# Fitting a nanobody to an arginine-rich site

How can a binder cover exposed hydrophobic side chains while satisfying the charges around them? This site on the target, Excinuclease ABC subunit A (possibly just one domain of it), sets methionine, leucine, proline and phenylalanine among many arginines and a few acidic residues. All structures and rankings here come from computation, and none reflects a measured affinity.

Target sequence: MIKSFSDKETRALFEGRRVRRFQAIEAQAARRLQFLDSATRIEDLMLRPSHRFEALSGKRKGQYSIRINDQWRLCFRFADGDAFDVEIVDYH

Starting nanobody: EVQLVESGGGVVQPGGSLRLSCAASGFTFSERFMYWYRQAAGIERELIASINRDGLTAYVDSVKGRFTISRDNSENTMYLQMNSLRAEDTGLYYCAAWGDDDDPDDDDNLYWGQGTLVTVSS

The predicted pose of the binder on its target:
């Protein structure tokens, strides 16, 4: 379950509001956010090949990502069945 | 030109062990997310284990603690060590590699091996 966001725009989209920055990816981002919210275990996130679950490094060490599409990802921390600091990130 | 060839299947007693191998060619193995699937008679293939390019692994509950996925990037080979085998582990075991087509909602974008049969006799 998603417990926190690291930015207001990602939270707004999750809450069903339109976000201009995410207009082109709205449906895909919403599906990925719902997937992340429904997860209860790390294995739920890791066992979906199309999402390309990865542990991040560098400035995002301690975070994970799943992809929204070729350009955008959800980045987040995951502990005890909950997701924290959820953010839609442009990975291009 | 992508090829995945499984080996190591066979007949084993309950509680026994087998080690499966998947020899890969036709792509950059070290960059590829790899998977093991299995299929029992009359049911759909199921994903049982995954290993990403950084060696991070995941397992479904039915095999966790009994099976170990691993990779050797210098030999372009993935492995599945299967311990404490049970009758319900009987099935055709497939090696799979993440494909190049990037539909983020399609988990079936995979290259497949032909499978190797594992039979756990009771």
């Amino acid at each position: 379950m998603i417990k926190s966001f690291s930015d207001k725009e990602t939270r707004a989209l999750f809450e069903g509001r339109r976000v201009r920055r995410f207009q082109a990816i709205e449906a895909q981002a919403a599906r990925r956010l719902q997937f992340l919210d429904s997860a209860t275990r790390i294995e739920d996130l890791m066992l979906r090949p199309s999402h390309r679950f990865e542990a991040l490094s560098g400035k995002r060490k301690g975070q994970y990502s799943i992809r929204i599409n070729d350009q955008w990802r959800l980045c987040f921390r995951f502990a005890d069945g909950d997701a924290f600091d959820v953010e839609i990130v442009d990975y291009h | 030109e992508v090829q995945l060839v499984e080996s190591g299947g066979g007949v084993v007693q309950p509680g026994g062990s087998l080690r499966l191998s998947c020899a890969a060619s036709g792509f950059t193995f070290s960059e590829r997310f790899m998977y093991w699937y299995r299929q029992a008679a009359g049911i759909e293939r199921e994903l049982i284990a995954s290993i990403n390019r950084d060696g991070l692994t995941a397992y479904v509950d039915s095999v966790k603690g009994r099976f170990t996925i691993s990779r050797d990037n210098s030999e372009n080979t993935m492995y599945l060590q299967m311990n404490s085998l049970r009758a319900e582990d009987t099935g055709l075991y497939y090696c799979a590699a993440w494909g190049d087509d990037d539909d983020p909602d399609d988990d079936d974008n995979l290259y497949w091996g032909q499978g190797t049969l594992v039979t756990v006799s009771s």

Residues are numbered sequentially along each chain, without an antibody numbering scheme. Each variant is compared with the parent sequence, the best design up to that point.

## 1. Aspartate 107 to leucine, leucine 110 to phenylalanine

Changing aspartate 107 to leucine and leucine 110 to phenylalanine, both in the binder's CDR3 loop, leaves the ranking about level. Asp107 forms a salt bridge with target Arg48, rests against Pro49 and hydrogen-bonds to Ser50, whereas leucine finds no lasting partner. Phe110 reaches target Pro49, which Leu110 does not. The gain may offset the loss, but the pair cannot establish that. Neither change is kept.

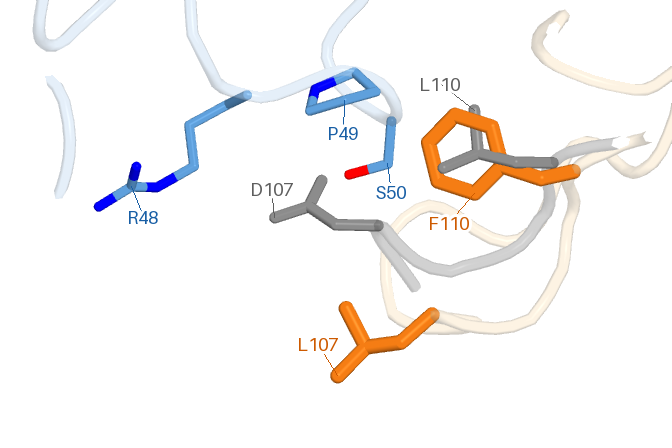
Aspartate 107 to leucine and leucine 110 to phenylalanine, with old side chains gray, new ones orange, and target Arg48, Pro49 and Ser50 blue. Only one of the repeated predictions is pictured each time, with dashes for its possible hydrogen bonds; the text counts only contacts that most of the models share.

## 2. Proline 104 to asparagine

The CDR3 change of proline 104 to asparagine ranks worse. Proline lies against target Arg67, Ile68 and Asn69, while its backbone hydrogen-bonds to Arg32 and Ser50. Asparagine only grazes Ser50 and Arg67, and binder Asp107 loses its salt bridge to target Arg48. This particular replacement seems to unsettle the surrounding loop, and proline stays.

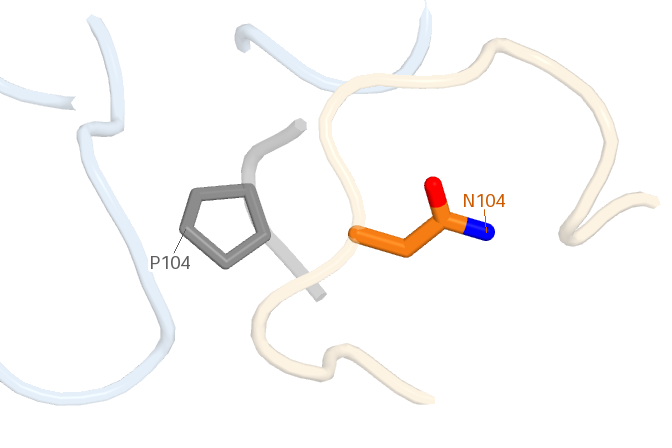
Proline 104 to asparagine, with the old binder overlaid on the new pose.

## 3. Aspartate 106 to asparagine, leucine 110 to histidine

Together, aspartate 106 to asparagine and leucine 110 to histidine are predicted to strengthen binding. In CDR3, His110 now leans on target Pro49, where leucine had no stable contact, while position 106 merely brushes target Ser50 before and after. Ring packing against proline is a plausible benefit, although removing a charge from a very acidic loop could also matter. Both changes enter the parent sequence.

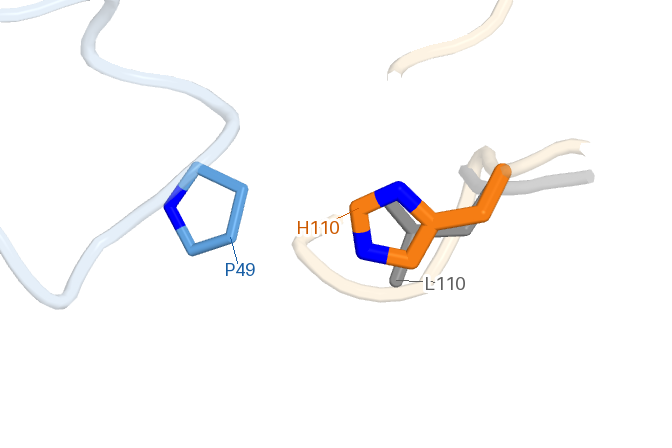
Leucine 110 to histidine, beside target Pro49.

## 4. Aspartate 102 to isoleucine, aspartate 105 to lysine

With aspartate 102 changed to isoleucine and aspartate 105 to lysine, the nanobody is far less likely to bind, by the model. In the parent's CDR3, Asp102 pairs with target Arg67, and Asp105 with target Arg31 and Arg32. The variant cannot be placed reliably, so its contacts are unknown. Removing both acids and adding a positive charge probably spoils the match to these arginines. The pair is discarded.

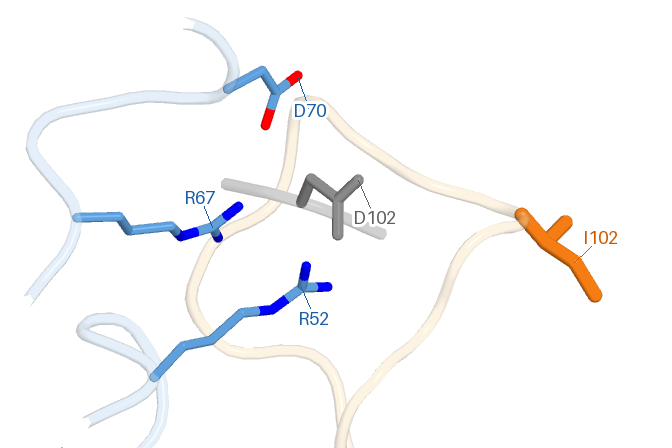
Aspartate 102 to isoleucine, overlaid on the earlier design's pose, with target Arg52, Arg67 and Asp70.

## 5. Leucine 56 to valine, threonine 57 to leucine

In CDR2, leucine 56 to valine with threonine 57 to leucine ranks far worse. The parent's Leu56 sits against target Phe53, and its Thr57 skims target Met46. Valine may be too short to preserve that packing, but the model finds no trustworthy arrangement of the complex, and either change could be responsible. The parent sequence stands.

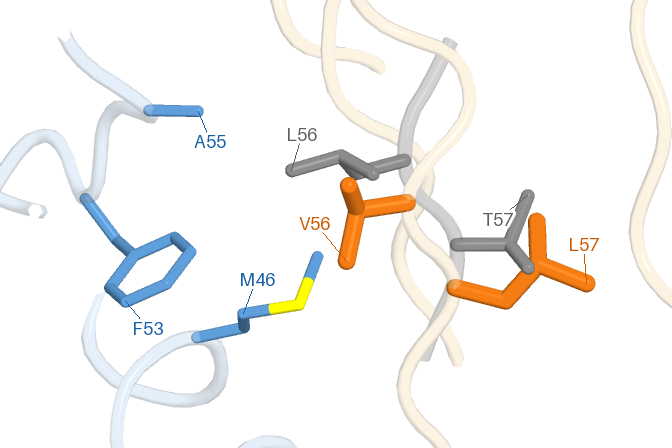
Leucine 56 to valine and threonine 57 to leucine, with target Met46, Phe53 and Ala55.

## 6. Tryptophan 98 to tyrosine

Changing tryptophan 98 to tyrosine in CDR3 makes binding more likely, by the model. Tryptophan covers target Pro49, Ser50 and Arg52; tyrosine keeps the first two and hydrogen-bonds to Arg67. Binder Gly99 also gains a backbone hydrogen bond to target Arg52, and binder Pro104 settles against target Arg67. The smaller ring may let the loop seat more closely while preserving aromatic packing. Tyr98 is carried forward.

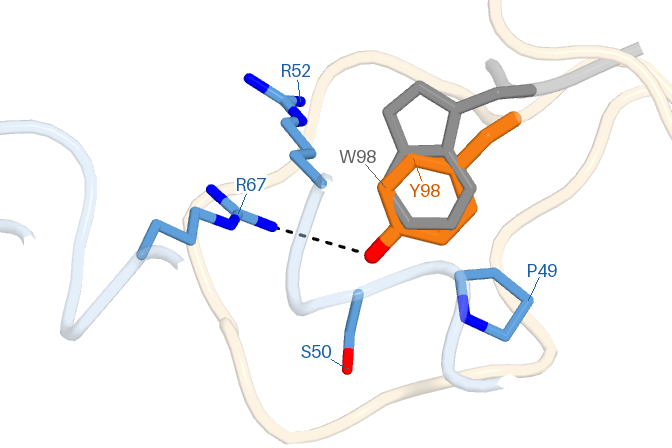
Tryptophan 98 to tyrosine, among target Pro49, Ser50, Arg52 and Arg67.

## 7. Serine 50 to leucine, aspartate 107 to tyrosine

Serine 50 to leucine in CDR2, combined with aspartate 107 to tyrosine in CDR3, is predicted to weaken binding greatly. Binder Leu50 presses on target Leu47, which the serine hardly reached. Tyr107 hydrogen-bonds to target Arg48 but gives up aspartate's salt bridge and its bonds to target Ser50. Binder Tyr35 and Leu56 gain contacts, while Tyr98 and Pro104 lose some. Extra bulk at either position may shift the interface, and neither change is retained.

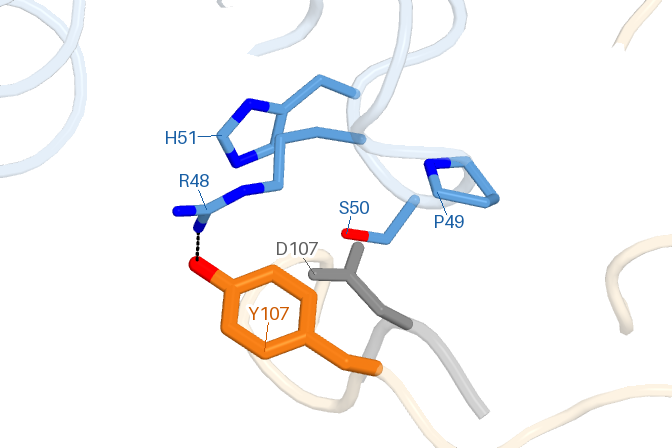
Aspartate 107 to tyrosine, with target Arg48, Pro49, Ser50 and His51.

## 8. Tyrosine 35 to tryptophan, threonine 57 to valine

Tyrosine 35 to tryptophan in CDR1, alongside threonine 57 to valine in CDR2, ranks about the same. The larger ring keeps target Pro49 and adds target Leu47, while position 57 remains at the fringe of target Met46. However, the binder's own Leu47 leaves Pro49, and its Tyr98 loses the hydrogen bond to target Arg67. This looks like an even trade, and the parent sequence is unchanged.

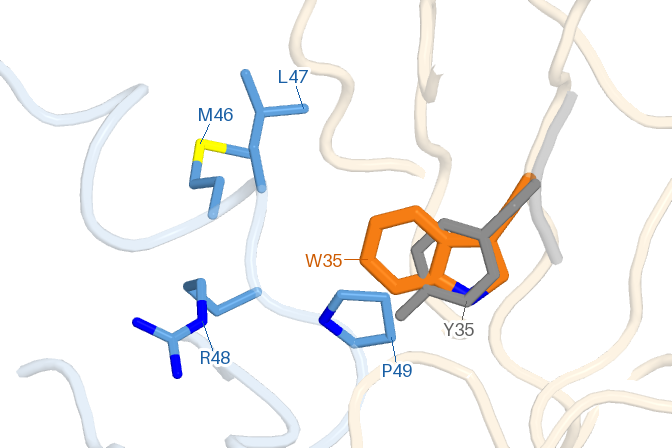
Tyrosine 35 to tryptophan, near target Met46, Leu47, Arg48 and Pro49.

## 9. Tyrosine 98 to leucine

The model rates tyrosine 98 to leucine as less likely to bind. Leucine contacts target Pro49 and Arg52 but lacks tyrosine's contact with Ser50 and its bond to Arg67. The backbone bond from binder Gly99 to target Arg52 also disappears. A flat ring probably supports this part of CDR3 better than a branched chain does, and Tyr98 remains.

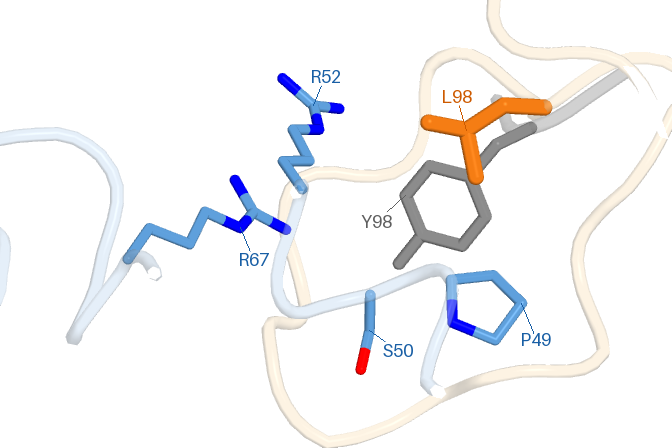
Tyrosine 98 to leucine, with target Pro49, Ser50, Arg52 and Arg67.

## 10. Proline 104 to serine

Predicted binding hardly moves on changing proline 104 to serine. Serine keeps the backbone bond to target Ser50 and adds a hydrogen bond to the backbone of target Ile68. Proline's packing and its bond to target Arg32 are lost, as is the bond from binder Tyr98 to target Arg67. The new polar contact may compensate, but serine is not adopted.

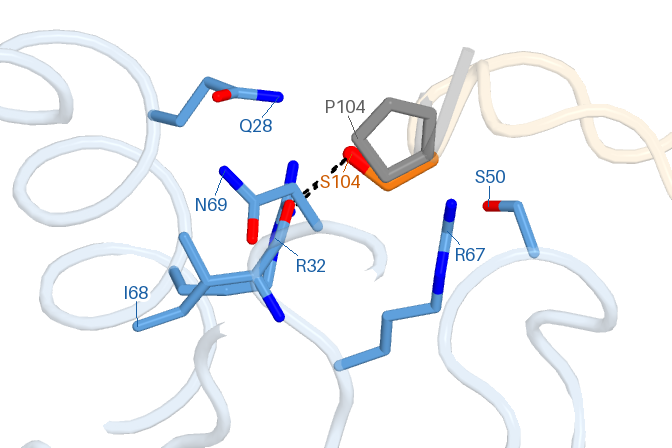
Proline 104 to serine, with target Gln28, Arg32, Ser50, Arg67, Ile68 and Asn69.

## 11. Aspartate 54 to glycine

Aspartate 54 to glycine, in CDR2, ranks better. The aspartate sits just within reach of target Glu54 and Ala55, whereas glycine makes no persistent contact. Elsewhere, binder Tyr98 gains packing against target Arg52. Removing an acid near a glutamate probably relieves repulsion, and glycine may also let the loop turn more easily. Gly54 joins the parent sequence.

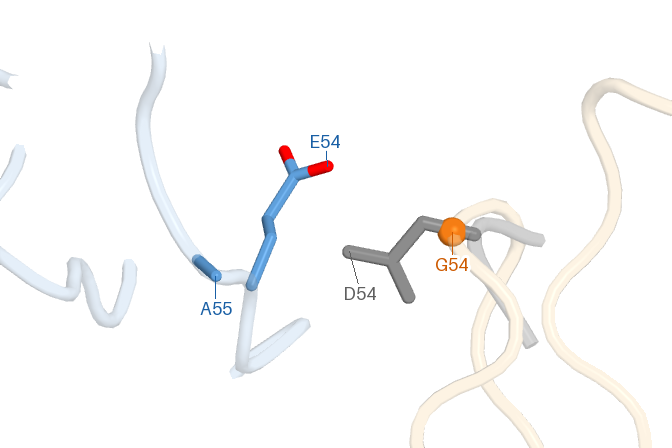
Aspartate 54 to glycine, opposite target Glu54 and Ala55.

## 12. Alanine 58 to histidine, proline 104 to tyrosine

Pairing alanine 58 to histidine with proline 104 to tyrosine makes binding far less likely, by the model. In the parent, Ala58 of CDR2 fits against target Met46 and Leu47, and Pro104 lies along the target strand from Arg67 to Asn69. No dependable pose emerges for the variant. Either larger side chain might crowd its surroundings, and both are dropped.

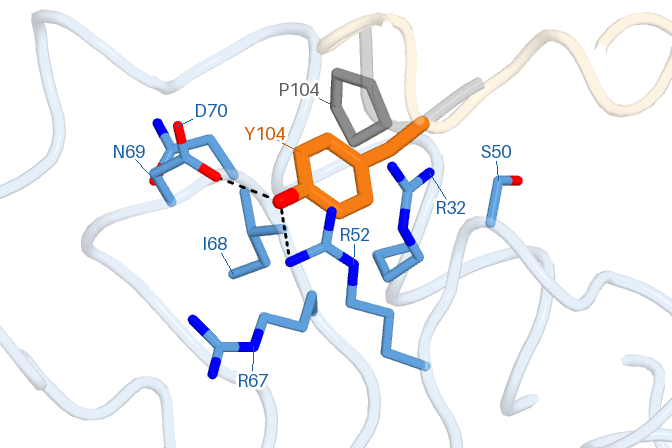
Proline 104 to tyrosine, with target Arg32, Ser50, Arg52 and Arg67 through Asp70.

## 13. Tyrosine 98 to isoleucine

Changing tyrosine 98 to isoleucine is predicted to weaken binding. Tyrosine spans target Pro49, Ser50 and Arg52, while isoleucine holds only Arg52. In the current parent, Tyr98 shows no hydrogen bond to target Arg67, so its advantage probably lies in the ring's broad face. Tyrosine is retained.

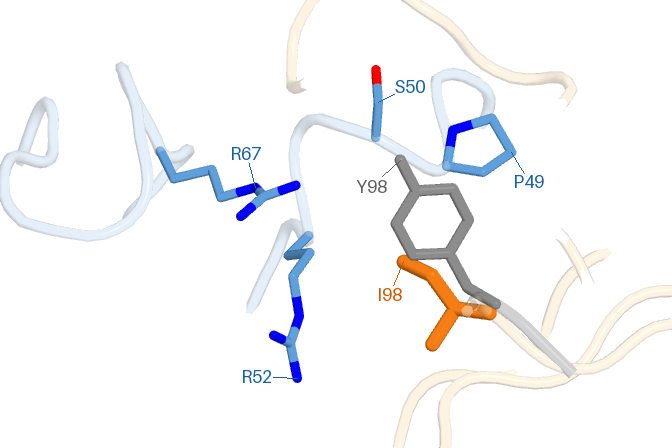
Tyrosine 98 to isoleucine, beside target Pro49, Ser50, Arg52 and Arg67.

## 14. Tyrosine 35 to arginine

The CDR1 change of tyrosine 35 to arginine ranks far worse. Arginine still meets target Pro49 and adds a hydrogen bond to the backbone of target Leu47. Yet binder Phe33 moves from target Arg52 and Glu54 to Met46 and Pro49, and the Leu47 residues of the two chains separate. A charge is probably costly to bury on this hydrophobic patch, so that one new bond does not repay it. Tyr35 stays.

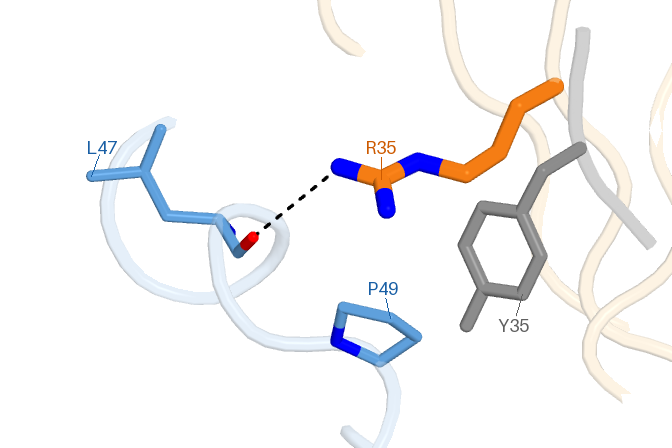
Tyrosine 35 to arginine, with target Leu47 and Pro49.

## 15. Threonine 57 to tyrosine, proline 104 to lysine

Threonine 57 to tyrosine with proline 104 to lysine roughly ties with the parent sequence. Position 57 still only skirts target Met46. Lysine gives up proline's packing and backbone bonds, leaving a faint touch on target Ser50. The contacts do not explain why this costs so little. Neither change is carried forward.

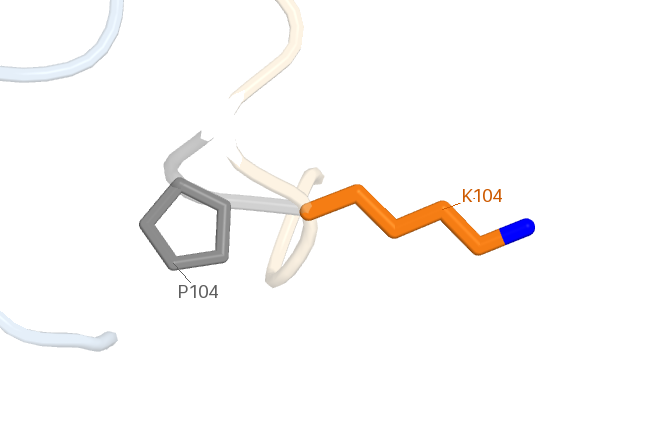
Proline 104 to lysine, with the old binder superimposed on the new pose.

## 16. Tyrosine 35 to phenylalanine

Tyrosine 35 to phenylalanine leaves predicted binding essentially unchanged. Both rings rest on target Pro49, which suggests that the hydroxyl contributes little at this CDR1 position. The parent sequence keeps its tyrosine.

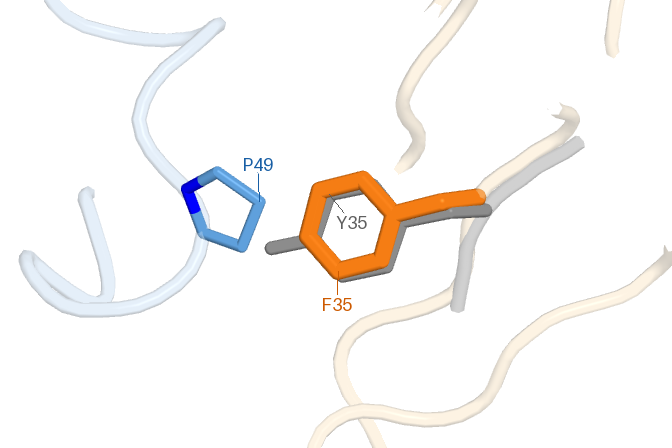
Tyrosine 35 to phenylalanine, against target Pro49.

## What the target wants from a binder

The best design ranks far better than the start and has a confidently predicted interface. It carries aspartate 54 to glycine, tryptophan 98 to tyrosine, aspartate 106 to asparagine and leucine 110 to histidine.

Final sequence: EVQLVESGGGVVQPGGSLRLSCAASGFTFSERFMYWYRQAAGIERELIASINRGGLTAYVDSVKGRFTISRDNSENTMYLQMNSLRAEDTGLYYCAAYGDDDDPDNDDNHYWGQGTLVTVSS

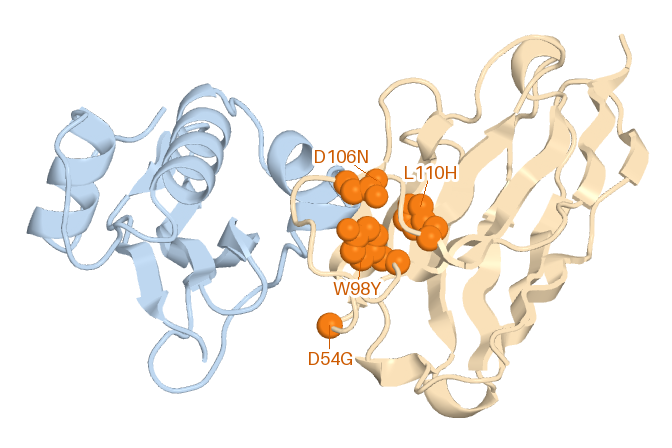
The whole final complex, with the target pale blue, the binder pale orange and side chains that differ from the start as orange spheres.

The predictions favor aromatic rings around target Pro49. Tyrosine is the best residue tried at binder position 98, and tyrosine and phenylalanine serve about equally at 35. Binder His110 joins this cluster, though its benefit is not separated from that of Asn106. Nearby, the binder's Leu47 and small Ala58 cover the hydrophobic patch around target Leu47, and its Phe33 lies on target Arg52 and Glu54.

Around this center, the favored design matches charges. Binder Asp105 pairs with target Arg31 and Arg32, Asp107 with target Arg48, and Asp61 with target Arg41. Binder Arg53 and Lys64 meet target Glu54 and Glu43, respectively, and glycine is preferred to an acid at binder position 54. Position 104 accepts serine as well as proline, but fares worse with asparagine.

The predictions argue against arginine at 35 and branched aliphatic side chains at 98. They also disfavor replacing both acids at 102 and 105, combining Val56 with Leu57, and adding the bulk tried at 50 with 107 or at 58 with 104, although each of those warnings applies only to the pair.